# Tuning a minibinder against phage baseplate assembly protein V

The target, phage baseplate assembly protein V: MSYAGTDTDRRLGNVISIGRIKAVDPAKGLAQVDMDGPDTDWIPWATARAGGDRTYWCPEVGEQVVVAAPSGELGNAVIIGCLFQDAHPEPADSADTHRTVYADGTVVEYDRAAHAMKIDVSASSGTVTVICKTATVQASESVTIDTPETTCTGNLTVAKSLTMGGGGGSVNITGPVAINGPTLTHNGKEVGSTHTHSGVQSGGSSTGAPN

The starting minibinder, 94 residues long: SLNETKEEMLAIIRDILAAARAALARLEAEYRKYKAEGNEEKLREVRLGAAAVRIALAYLERKAAEYPGDPEARRLMRGIKRLQRELERFMREI

In silico complex, binder last:
């Protein structure tokens, strides 16, 4: 057997090596690694979980990786981890931060010193979708929805107050309206169940306008 | 068969563990050499190699843990943990 092309200068030996992703096949979950010397064939990368619970995060061309090759056989090699490099440095500088930065500028982060969770997909005008049986938001002080358009396709219950402020909007209601309270006012006038008209007695005449 | 798959994986773990042990010994010797020479570029390469060994040992720990009832896997796990302690001492030094 010939070792033509085998690089005996490798610092870690043939079994553990550092290289860079040369090519990816995302659909098959395989990549090729350019190592000092020969390139690997198409080999898999290790993931955090690989059972019924499993993760997928395809490496990218140029990413620095660690490869394990049993008995030095590159055909049976596995990408077993990743290392930062100057071209793709650490995305954070604090032990209190768990941060993922995507190449499009998206950030997902928890900062335990600030006690702050962030999902920021705005760099590429991204979207966030939540699909579930039930969703609950419990905030002790406030929730703000800052957008030009909000749609509730089902029922809405407001336990306390609803305020519509500013100009340029309206309330349009199709269907019956039940109002159960002491007053219904329009410009300071009672127009609900307790309104009155002055100066009247029983008869065939019409009243004046409400007071 | 399941036996062939387990025996092959345990042989792979043994092979990679032996390589990791040899790599640590080489990194320790190269650190002493390049530290004495003041060669900062080579010292950086040694630190990178140590990080690669750390990743390999973490991988082996996970793979050996897949066979918790097997006596060979338990023996390998003890060897992995010992080498991890040696590596962490080295990494604190460098």

The site is largely hydrophobic. Target strands supply I16, I18, Q64, V66, A68, I80, G81 and C82, and loops add V15, A46, P70, S71 and L83.

Two binder helices face this surface. At the start, helix 1 runs from target P70 and S71 past V15 and I16 toward R10, R11 and L12. Helix 2 lays binder L48, A52, I55, A56 and Y59 across the strands.

Each variant is made from the best design so far, the incumbent, and compared with it. All structures and outcomes here are a model's predictions, untested by experiment.

## A52->T + Y59->H

A52->T + Y59->H gives a far poorer predicted binder. On helix 2, binder A52 sits against target I18 and V66, while binder Y59 covers target A46 and I80. The model cannot place the variant reliably. Threonine adds a branch and a hydroxyl, and histidine offers a smaller, more polar ring. Either could suit this hydrophobic surface badly, but their effects cannot be separated.

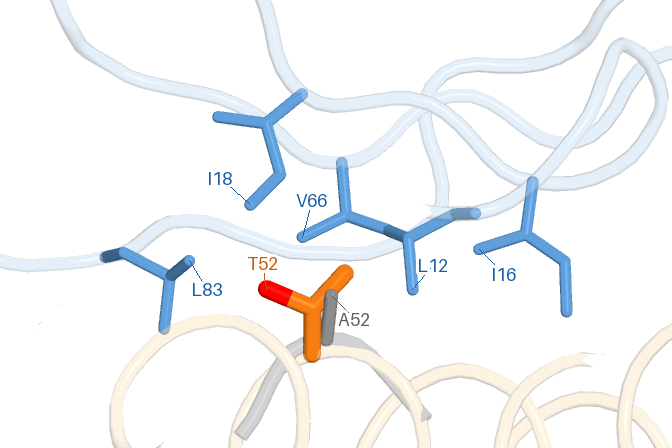
A52->T overlaid on the incumbent's pose, with the old side chain gray, the new one orange and target L12, I16, I18, V66 and L83 blue. Only one of the repeated predictions is pictured each time, with dashes for its possible hydrogen bonds; the description keeps to bonds found in a majority of the models.

## A56->I

A56->I is computed to be strongly unfavorable. Binder A56, on helix 2, rests against target I16, and with isoleucine no dependable complex emerges. The helix probably lies too close to the target here to admit a large branched side chain, even a hydrophobic one.

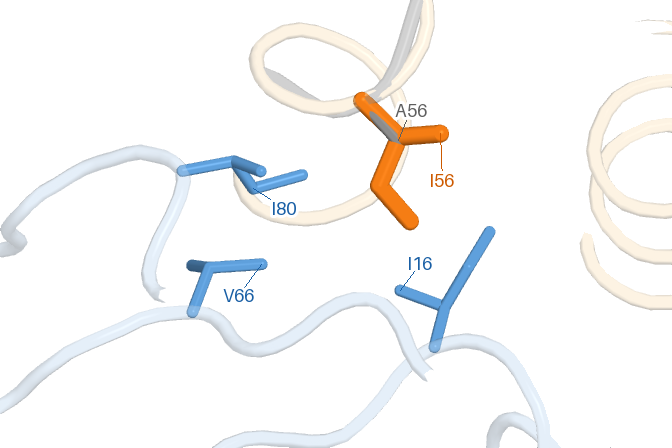
A56->I on the incumbent's pose, beside target I16, V66 and I80.

## D15->T

D15->T performs about the same in silico and is not kept. Binder D15, on helix 1, hydrogen-bonds to the backbone and side chain of target S71, whereas threonine only grazes target P70. These hydrogen bonds seem dispensable in this design, perhaps because water can replace them.

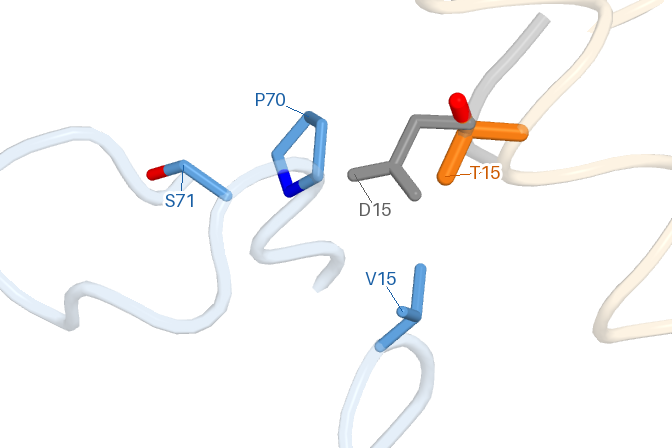
D15->T near target V15, P70 and S71.

## A23->K + I55->G

With A23->K + I55->G, the design is much less likely to bind, by the model. Binder A23 on helix 1 meets target L12, and binder I55 on helix 2 spans target V66, I80, G81 and L83. The variant's placement is uncertain. Glycine removes a well-packed side chain and tends to loosen helices, while lysine brings bulk and charge beside a leucine. Either could be responsible.

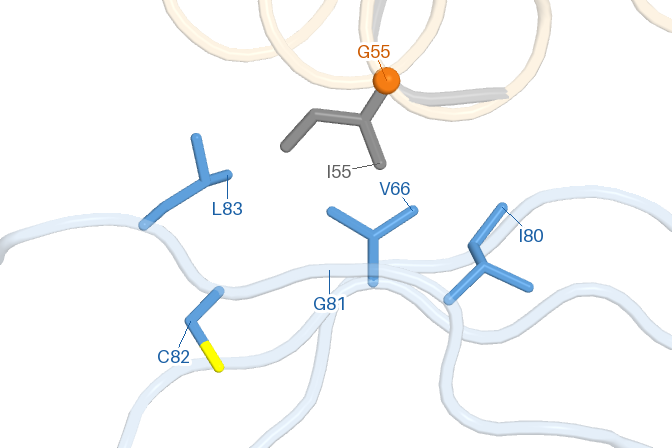
I55->G on the incumbent's pose, facing target V66, I80, G81, C82 and L83.

## E45->L

E45->L underperforms badly in silico. Binder E45, on helix 2, forms a salt bridge with target R11. Leucine cannot pair with that charge, which may be why the model finds no convincing fit. The starting design remains the incumbent.

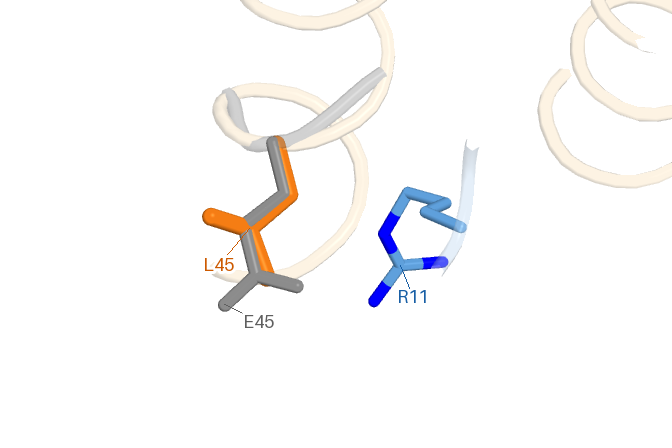
E45->L on the incumbent's pose, next to target R11.

## I55->V

I55->V yields a better predicted binder and becomes the incumbent. Valine, one carbon smaller, keeps the packing against target V66, I80 and G81 but no longer reaches L83. Elsewhere, binder L48 loses target L83, binder I16 loses target V15, and binder D15 keeps only its backbone hydrogen bond to target S71.

These losses do not explain the gain. Possibly the smaller hydrophobic side chain lets helix 2 settle more comfortably on the strands.

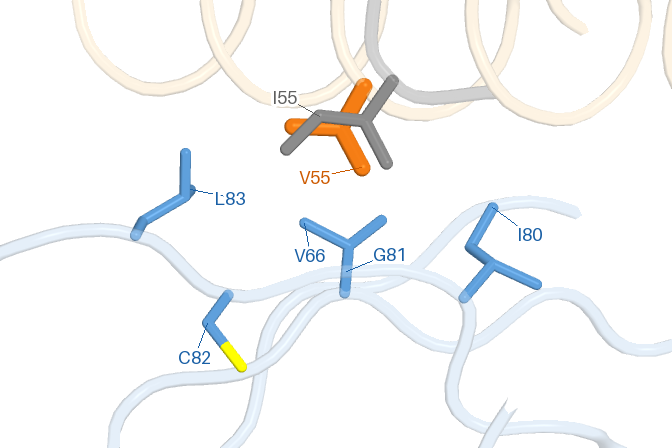
I55->V among target V66, I80, G81, C82 and L83.

## E30->D + G49->Q

E30->D + G49->Q is computed to be roughly neutral, so the incumbent stays. On helix 1, binder E30 lies against target R11 and pairs with its charge; the shorter aspartate pairs with target R10 instead. On helix 2, binder G49 only brushes target T8 and L12, while glutamine leans on target R11 and L12. Binder I16 also regains target V15. Together, these rearrangements bring no net advantage.

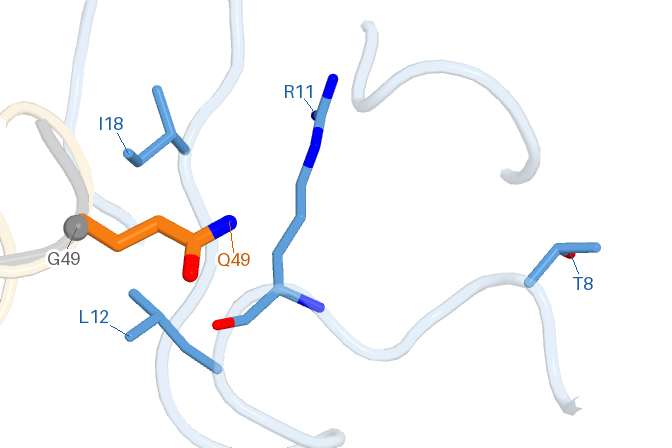
G49->Q with target T8, R11, L12 and I18.

## A51->K

By the model, A51->K makes binding far less likely. Binder A51, on helix 2, has only glancing contact with target L83, yet the lysine variant cannot be positioned with confidence. So slight a contact does not account for so large an effect.

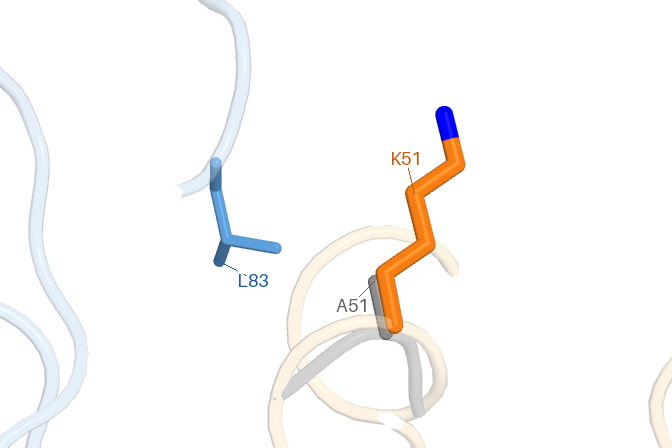
A51->K on the incumbent's pose, beside target L83.

## G49->Q

G49->Q alone leaves predicted binding about level and is not adopted. This time the glutamine merely skims target I18. Binder R26 loses its packing against target R11 and the hydrogen bonds it makes in the incumbent to the backbone of target R11 and L12. This suggests that those contacts contribute little.

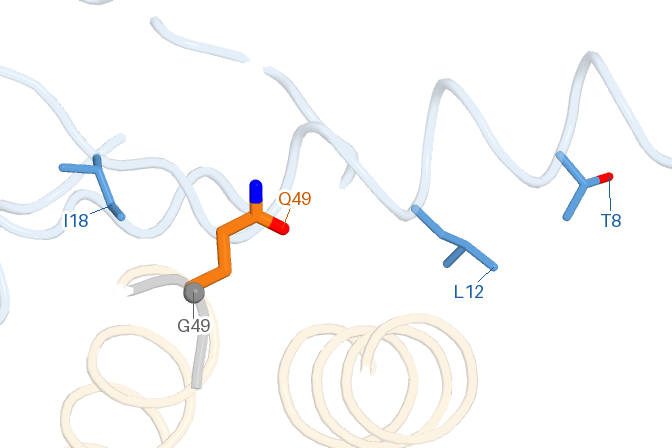
G49->Q near target T8, L12 and I18.

## E30->D + A51->K

E30->D + A51->K outperforms the incumbent in silico, and both changes are carried forward. Binder D30 gives up the packing and salt bridge with target R11 and finds no lasting partner. Binder K51, like the alanine, only grazes target L83. Binder I16 recovers its packing against target V15.

That recovery also occurs in the neutral E30->D + G49->Q variant, so the contacts offer no clear explanation. A51->K alone is strongly unfavorable in the model, and E30->D has not been tried alone. The effect of a change evidently can depend on what accompanies it.

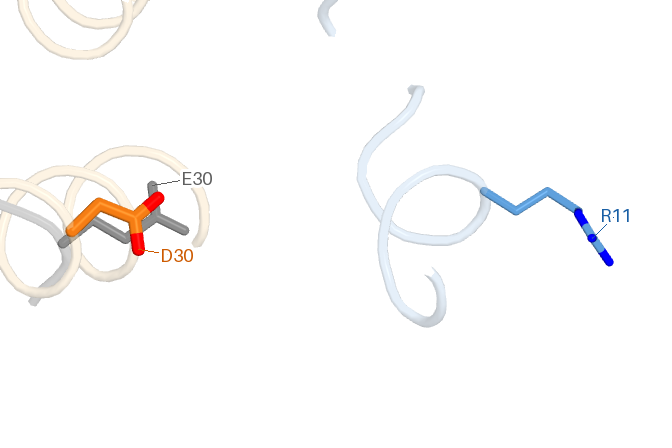
E30->D beside target R11.

## I12->A + I16->V

I12->A + I16->V is computed to be highly unfavorable. On helix 1, binder I12 rests on target P70, and binder I16 on target V15 and I16. With both shortened, no reliable binding geometry remains. Lost hydrophobic contact is the likely cause, though the share of each change is unknown.

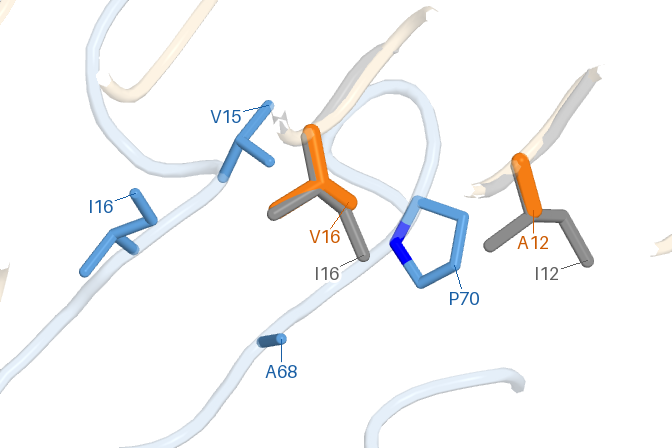
Binder I12->A + I16->V on the incumbent's pose, with target V15, I16, A68 and P70.

## Y59->H + R62->T

The variant Y59->H + R62->T is a much poorer predicted binder. Binder Y59 lies against target A46 and I80, while binder R62, further along helix 2, scarcely reaches target I80. The model settles on no clear complex. Both variants containing H59 fare badly, which points to the tyrosine's broad ring, although neither isolates it.

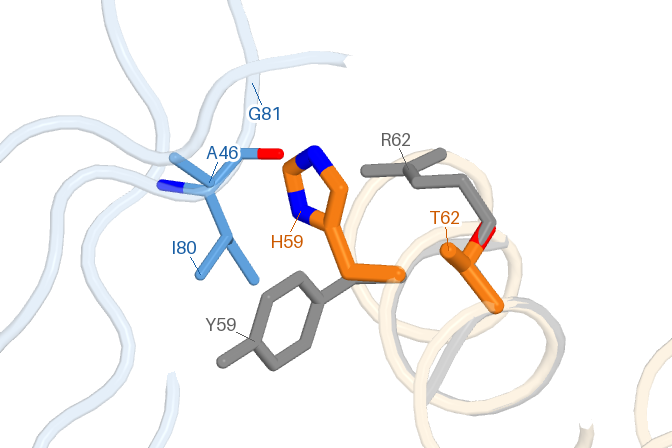
Y59->H + R62->T on the incumbent's pose, near target A46, I80 and G81.

## V55->Q + R62->K

V55->Q + R62->K underperforms by a wide margin in silico. Binder V55 fits against target V66, I80 and G81, where a glutamine amide would probably shed water without finding good hydrogen-bond partners. The variant has no trustworthy placement. R62->K keeps the charge at a marginal contact with target I80 and looks milder, but it may contribute.

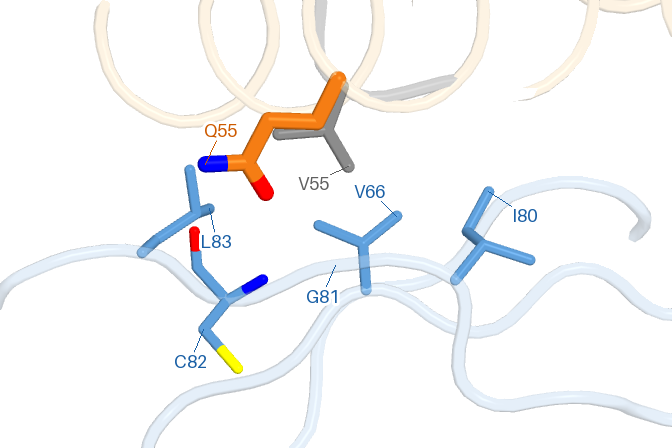
V55->Q on the incumbent's pose, facing target V66, I80, G81, C82 and L83.

## D15->E + A52->I

A design carrying D15->E + A52->I is far less likely to bind, by the model. Its position on the target is unresolved. Glutamate lengthens the side chain that bonds to the backbone of target S71, and isoleucine adds bulk against target I18 and V66. Crowding at binder position 52 would fit both this result and the earlier threonine one, though each includes another change.

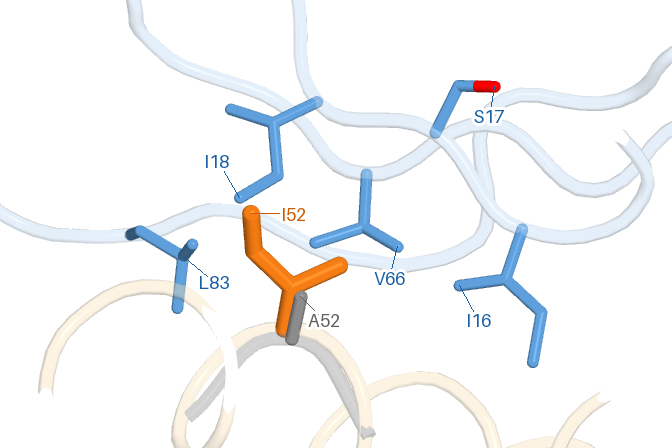
A52->I on the incumbent's pose, amid target I16, S17, I18, V66 and L83.

## D15->N + A20->M

D15->N + A20->M makes a far poorer predicted binder. On helix 1, binder A20 hardly meets target I16, and methionine does pack against it. However, the binder shifts: its N15 lacks the hydrogen bond to the backbone of target S71, and its Y59 loses target A46. The methionine may win its contact by displacing the rest of the interface, although the asparagine could also matter.

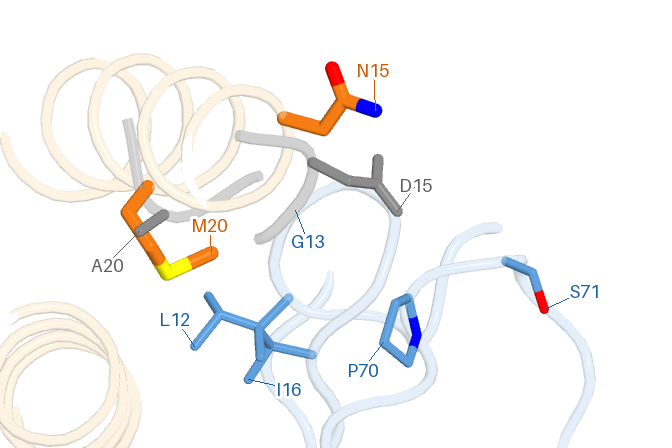
D15->N + A20->M with target L12, G13, I16, P70 and S71.

## K51->H + R62->K

The model finds K51->H + R62->K very unfavorable. Binder K51 and R62 only brush target L83 and I80, respectively, yet the variant yields no well-defined complex. Histidine largely removes the charge at position 51, and lysine lacks arginine's flat guanidinium group, but the contacts leave the result unexplained.

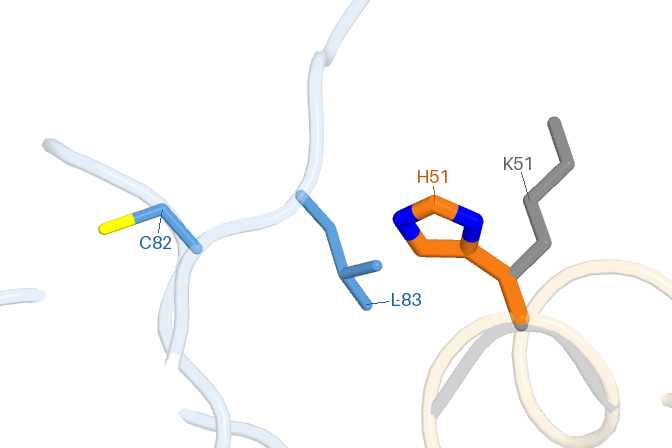
K51->H on the incumbent's pose, near target C82 and L83.

## D15->M

In silico, D15->M underperforms severely. Methionine cannot reproduce the hydrogen bond from binder D15 to the backbone of target S71, and the variant is not reliably placed. Threonine loses that bond harmlessly in the starting design, so the loss alone is an incomplete explanation. The long nonpolar side chain may suit this loop poorly, or the incumbent may depend more on the bond.

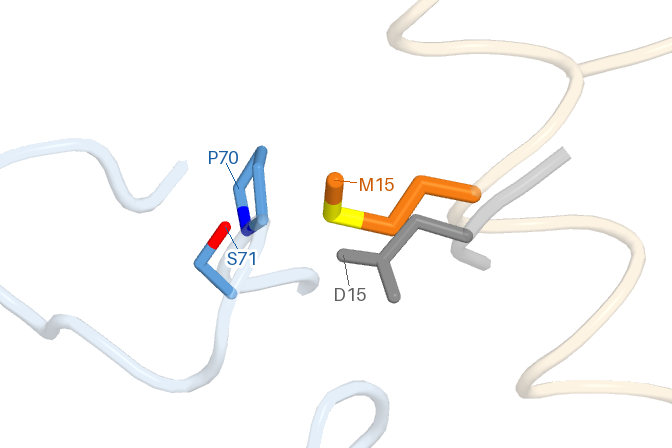
D15->M on the incumbent's pose, beside target P70 and S71.

## The final design and what the target wants

The best design carries E30->D + A51->K + I55->V. It is a far better predicted binder than the start, and its interface is modelled with confidence.

Its sequence: SLNETKEEMLAIIRDILAAARAALARLEADYRKYKAEGNEEKLREVRLGAKAVRVALAYLERKAAEYPGDPEARRLMRGIKRLQRELERFMREI

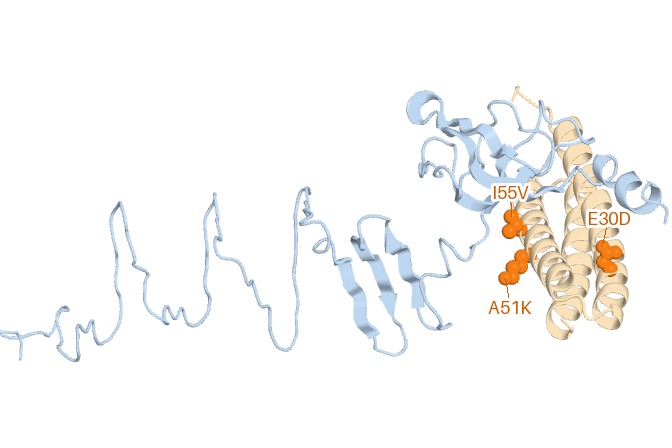
The final complex, with the target pale blue, the binder pale orange and the changed side chains D30, K51 and V55 as orange spheres.

The predictions favor a closely fitted hydrophobic face. On helix 1, binder I12 covers target P70, binder I16 meets target V15 and I16, and binder A19 rests on target V15. On helix 2, binder L48 contacts target I18 and Q64, and binder Y59 covers target A46 and I80. Between them, the model prefers alanine at 52 and 56, and valine over isoleucine at 55, against target V66, I80 and G81.

Beside target S71, binder position 15 keeps aspartate, with threonine tolerated in the starting design. Binder D30 and K51 are favored as a pair despite making little contact. Binder E45 fares much better than leucine in the starting design, although its salt bridge is not among the final contacts.

The predictions argue directly against isoleucine at binder 56, methionine at 15, and K51 without D30. Less certainly, because the changes come in pairs, they disfavor bulk at 20, 23 or 52, shorter side chains at 12 and 16, glycine or glutamine at 55, histidine at 59, and replacing R62.